# Tuning a minibinder against a class IV adenylate cyclase

The target is a class IV adenylate cyclase from a Spirochaetota bacterium.

Target sequence: MLEVEIKSRCSDLDGVKKTIVESGGTFISTEVEEDWYFNHPGRDFGKTDEALRIRKVNDMVFCTYKGPKLGGKTKTRFEKEVQIHDAVAMQEILQKLGFILYGTVQKKRDVYLLNEVTICCDDVKGLGTFVELEMISNNKEEAEKRLFALAEKLGLSDFITTSYLEMVKGE

Starting binder: SRDDRLIERLRRILERALEANRGTSDERGFDNVAYFMGHRYRKYLPLVSPEAPARADRVFLSIHDRFAAAYERARQ

Every structure and binding effect described here comes from computation, not from experiment.

## 1. Tyr35Met

The starting binder is our template, and Tyr35Met replaces an aromatic ring on its second helix with a flexible chain. The template has no reliable docked position, so the tyrosine has no assignable partners. The mutant ranks worse and is dropped. Its placement is uncertain too, leaving no contacts to explain the result.

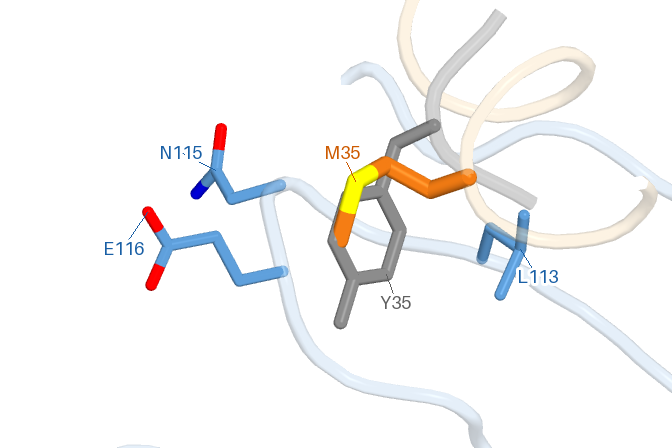
Tyr35Met near target Leu113, Asn115 and Glu116, with the old binder superimposed on the new pose (old side chain gray, new one orange, target residues blue). These views use one predicted model apiece and draw its polar contacts as dashes; some don't hold up in repeat predictions, and the text doesn't count them.

## 2. Arg28Asn + Lys43His

These swaps replace long, positive side chains on helix 2, neither with a known target partner. The result is a predicted loss. The binder still does not settle anywhere, and the two effects cannot be separated.

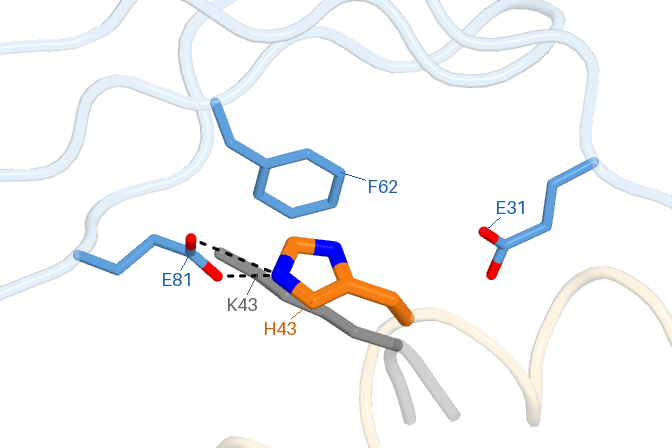
Lys43His near target Glu31, Phe62 and Glu81, with the old binder overlaid on the new pose.

## 3. Tyr35Leu + Leu47Trp

On helix 2, position 35 gets a branched aliphatic side chain and position 47 a bulky ring. The old residues have no dependable contacts. The pair is expected to hurt, and no credible docking emerges to show why.

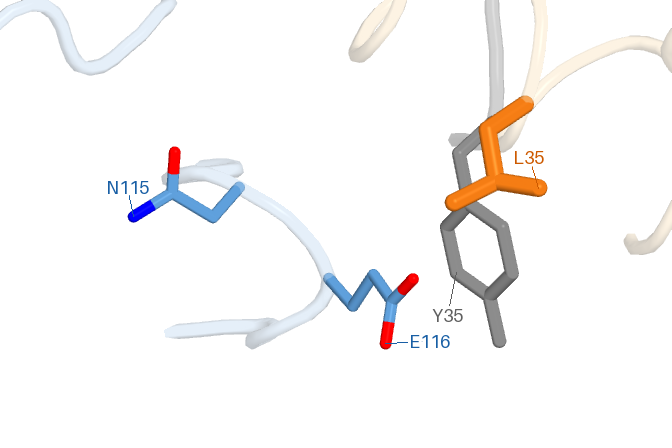
Tyr35Leu near target Asn115 and Glu116, with the old binder overlaid on the new pose.

## 4. Leu47Val + Pro53Glu

This mutant shortens Leu47 and puts an acid in place of a proline on helix 3, again at positions without established partners. It ranks below the template. Its binding mode remains unresolved, so the cause is unclear.

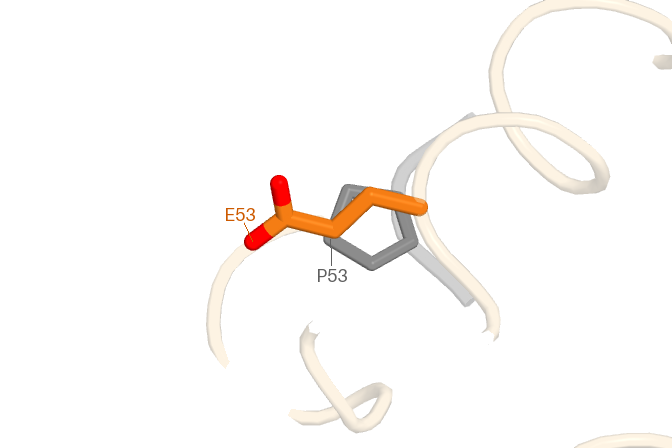
Pro53Glu with the old binder overlaid on the new pose, and no target residue near enough to draw.

## 5. Tyr35His

Here the unpartnered tyrosine becomes a smaller, more polar ring. This is another predicted loss without a trustworthy pose. Met, Leu and His have all fared worse at this position, but without a defined interface that says little about its role. The starting sequence remains the template.

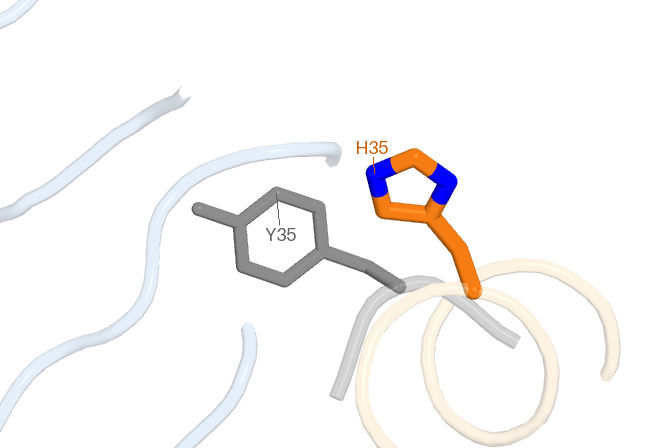
Tyr35His with the old binder overlaid on the new pose, and no target residue within drawing range.

## 6. His39Arg + Asp65Arg

Arginines replace His39 on helix 2 and Asp65 on helix 3, neither of which has assignable contacts. The predicted gain is large, and both swaps enter the template.

The binder now docks with confidence. Its Arg39 forms a salt bridge with target Glu31 and rests against target Val111, although the like-charged target Arg109 is close. Binder Arg65 makes no persistent contact. The salt bridge is a tempting explanation, but the target is acidic around this site, so reversing the charge at 65 may matter as well.

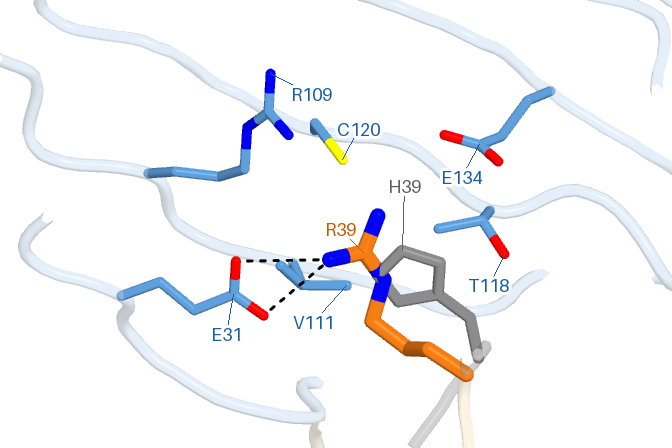
His39Arg among target Glu31, Arg109, Val111, Thr118, Cys120 and Glu134.

## 7. His64Gly

Binder His64, on helix 3, lies against target Ile28 and hydrogen bonds to its backbone. With glycine there, the mutant ranks far worse and is discarded.

The defined pose disappears. Since this is a lone swap, it points directly to position 64. The histidine probably anchors the helix on the target strand, and glycine's poor helix propensity may add to the damage.

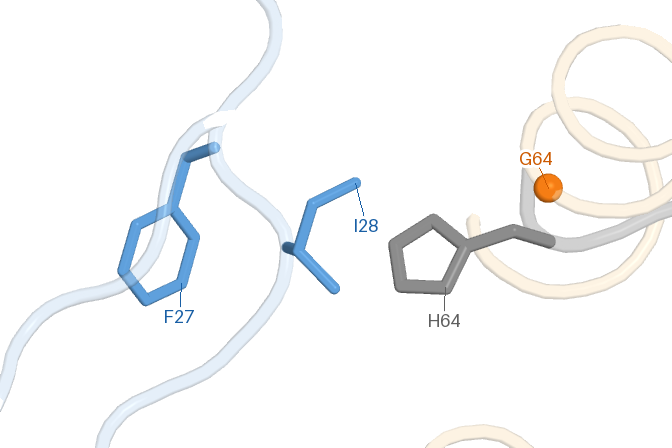
His64Gly beside target Phe27 and Ile28, with the mutant overlaid on the earlier design's pose.

## 8. Pro53Gln

Binder Pro53 sits against target Met1 and Ile136. Swapping it for glutamine improves the modelled interface greatly, and this becomes the template.

Gln53 keeps the Met1 contact and hydrogen bonds to the backbone of Ile136, which proline's side chain cannot do. The pose also shifts. Binder Asn32 gains hydrogen bonds to the side chain and backbone of target Asp59, and binder Arg39 trades target Glu31 for Glu81. Binder Ala34 and Phe36 leave target Ile28 and Phe62, respectively. The benefit may come as much from this reseating as from the glutamine's own bond.

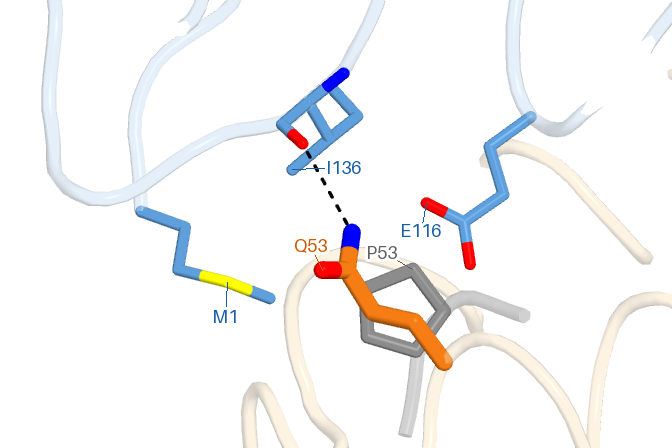
Pro53Gln with target Met1, Glu116 and Ile136.

## 9. Gln53Arg + Arg65Lys

In the template, Gln53 engages target Met1 and Ile136, while Arg65 now hydrogen bonds to target Thr26. Swapping both leaves the ranking about level, so neither change is kept.

Arg53 gives up Met1 but bonds to the backbones of target Glu116 and Ile136, also leaning on Glu116. Lys65 touches Thr26 without a hydrogen bond, and binder Pro46 settles against Ile136. Long hydrogen-bond donors seem acceptable at both positions, though opposing effects could be cancelling.

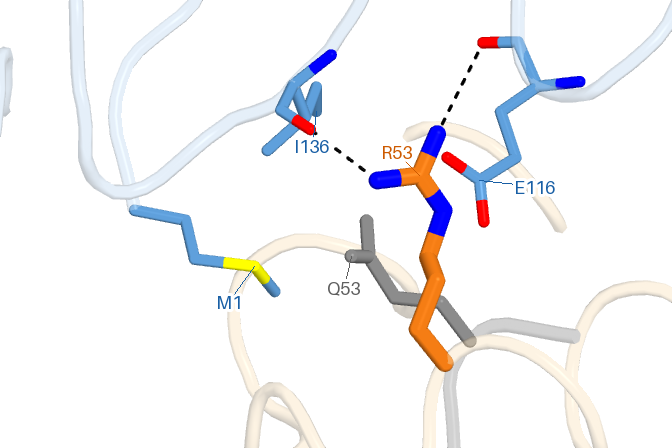
Gln53Arg with target Met1, Glu116 and Ile136.

## 10. Arg28Gln + Pro46Val

Binder Arg28 lies against target Asp59 and forms a salt bridge with it. Pro46, at the far end of helix 2, only grazes target Met1 and Ile136. The mutant brings no clear predicted change, and the template stands.

Gln28 still touches Asp59 but has no charge to pair with it. Val46 makes firmer contact with Ile136, and binder Asn32 exchanges its bond to the Asp59 backbone for one to target Asn58. Either the salt bridge is worth little or the new contacts compensate.

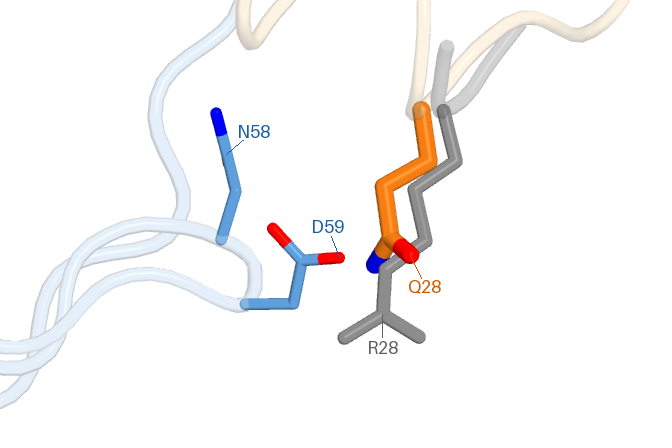
Arg28Gln next to target Asn58 and Asp59.

## 11. Asp57Ala + Leu61Phe

On helix 3, Asp57 sits near the like-charged target Glu116, and Leu61 nestles against target Thr26 and Leu113. Together the swaps give a large predicted loss and are set aside.

Ala57 has no lasting contact, while Phe61 keeps the leucine's partners. Along the helix, Gln53 and Arg65 lose their hydrogen bonds to the target, and His64 switches from the backbone of target Phe27 to that of Ile28. Removing a repulsion would normally help, so I suspect the bulkier ring displaces the helix, but neither swap is tested alone.

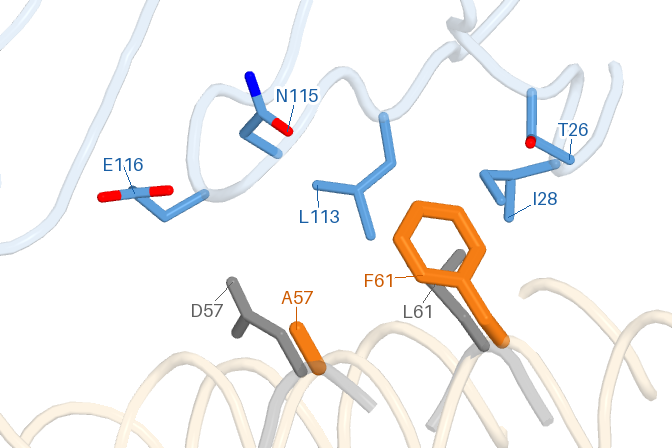
Asp57Ala + Leu61Phe with target Thr26, Ile28, Leu113, Asn115 and Glu116.

## 12. Asn32His + Val48Leu

Binder Asn32 hydrogen bonds to target Asp59, and Val48, in a binder loop, just brushes target Met1. The modelled interface comes out about as good as before, and the template is unchanged.

His32 bonds to the backbone of target Asn58 and rests on Met60, and the backbone of binder Asp31 also bonds to Asn58. Leu48 finds no steady partner, and Gln53 loses its hold on Met1 and Ile136. The target's Asn58–Asp59 loop apparently accepts different bonding patterns, which may offset the losses.

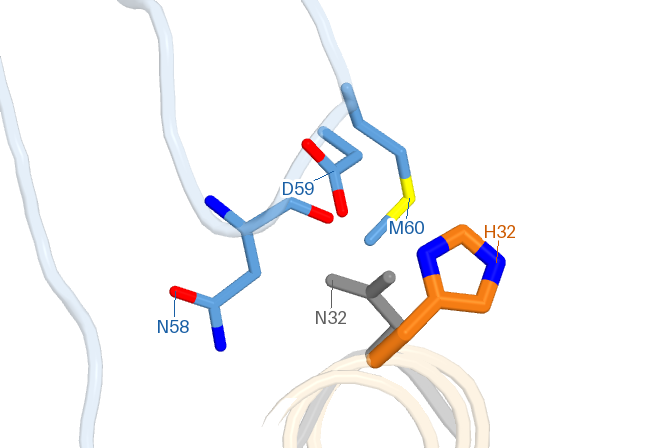
Asn32His with target Asn58, Asp59 and Met60.

## 13. Ala34Ser + His64Ala

Binder Ala34 lightly touches target Ile28 and Ser29, while His64 covers Ile28 and bonds to the Phe27 backbone. This combination is expected to hurt badly and goes no further.

The binder again loses its defined placement. Ser34 could contribute, but the resemblance to His64Gly implicates position 64. Alanine suits helices well, which suggests that the missing ring matters more than backbone flexibility.

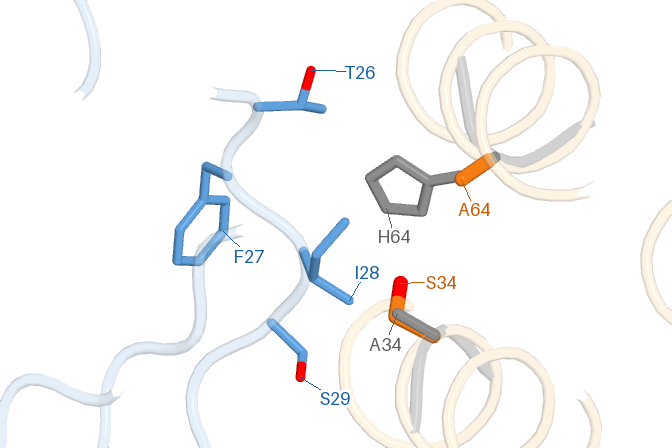
Ala34Ser + His64Ala by target Thr26, Phe27, Ile28 and Ser29, with the mutant overlaid on the earlier design's pose.

## 14. Tyr35Met + Tyr41Trp

Binder Tyr35 now spreads over target Glu31, Val57, Met60 and Phe62, and Tyr41 meets target Leu113. The mutant ranks about the same, so the tyrosines stay.

Met35 covers a similar patch, reaching Asn58 instead of Phe62, and Trp41 retains Leu113. Binder Gln53 slips off Met1, while Asp57 moves away from target Glu116. Nonpolar bulk seems sufficient at 35 and 41 in this pose. Tyr35Met ranked worse in the starting binder, so its effect may depend on the background or on the accompanying swap.

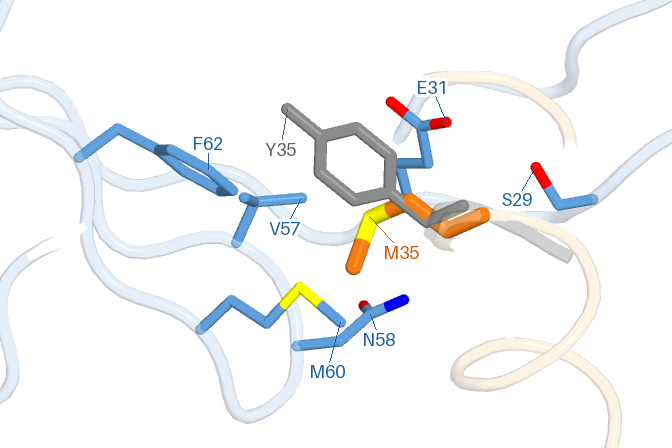
Tyr35Met with target Ser29, Glu31, Val57, Asn58, Met60 and Phe62.

## 15. Asp31Asn + Pro46Arg

Binder Asp31 rests on target Thr30 and bonds to its backbone, while Pro46 makes only glancing contact with Met1 and Ile136. The pair yields a predicted gain and is carried into the template.

Asn31 preserves the aspartate's contacts. Arg46 lies along Ile136 and forms a salt bridge with target Glu3, and binder Pro50 picks up target Asn138. Val46 also reached Ile136 without a net gain, so the salt bridge is a plausible contributor. Both swaps make the binder less negative, however, and the credit cannot be divided.

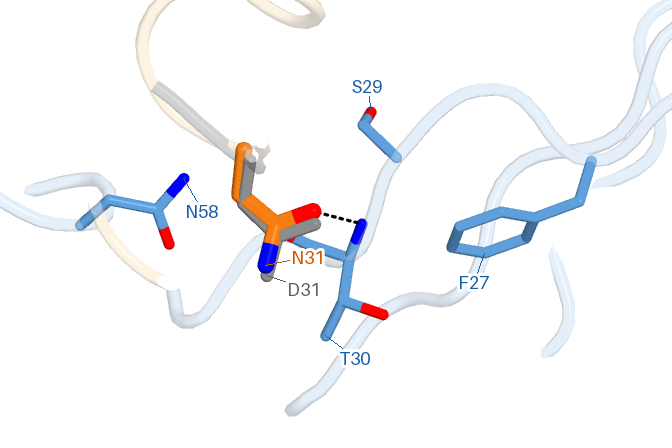
Asp31Asn with target Phe27, Ser29, Thr30 and Asn58.

## 16. Arg39Glu + His64Phe

Binder Arg39 leans on target Phe62 and pairs with Glu81, while His64 holds the Phe27 backbone and Ile28. The modelled interface deteriorates, and the template is retained.

Glu39 now faces Glu81 with the same charge. Phe64 contacts target Thr26 and Ile28 but cannot make the histidine's hydrogen bond. Either change could explain the loss. The binder does stay docked, unlike with Gly64 or Ala64, suggesting that a ring supplies much of the anchoring.

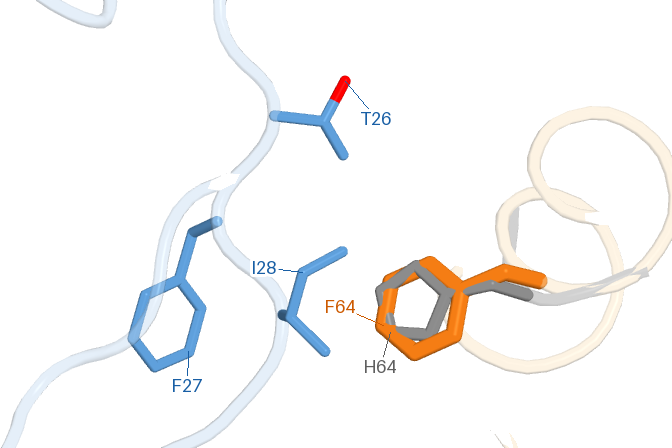
His64Phe against target Thr26, Phe27 and Ile28.

## The best design and what the target wants

The best design is mutant 15, which carries Asp31Asn + His39Arg + Pro46Arg + Pro53Gln + Asp65Arg. It ranks far above the start and has a confidently predicted interface.

Final binder: SRDDRLIERLRRILERALEANRGTSDERGFNNVAYFMGRRYRKYLRLVSPEAQARADRVFLSIHRRFAAAYERARQ

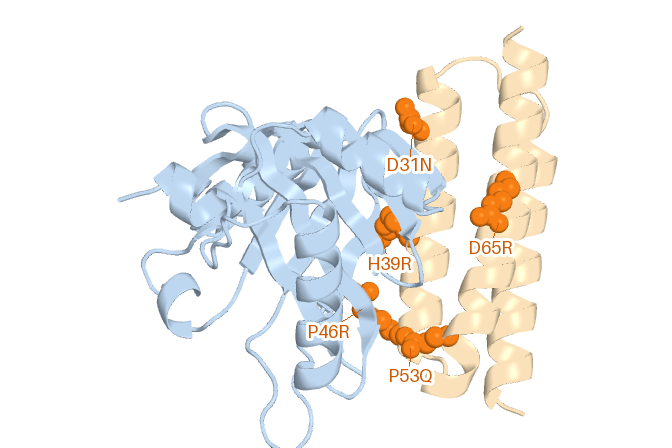
The final complex, with the target pale blue, the binder pale orange and side chains that differ from the start shown as orange spheres.

The predictions favor helices 2 and 3 lying across the target's strands, with nonpolar side chains covering the hydrophobic patches. Binder Tyr35 covers target Val57, Met60 and Phe62, binder Tyr41, Phe60 and Leu61 gather on target Leu113, and binder Leu45 meets target Ile136. The clearest requirement is at binder position 64, where histidine offers both a ring for target Ile28 and a hydrogen bond to the neighboring backbone.

Around that core, the models prefer positive or neutral polar residues. Binder Arg39 and Arg46 pair with target Glu81 and Glu3, while the pairing of Arg28 with target Asp59 looks more negotiable. Binder positions 31, 32, 53 and 65 suit hydrogen-bonding side chains, which reach target Thr30, Asp59, Ile136 and Thr26, respectively.

The predictions argue against a small residue at binder position 64 and proline at 53. More tentatively, since the evidence comes from paired swaps, they disfavor an acid at 39 and extra bulk at 61 combined with alanine at 57.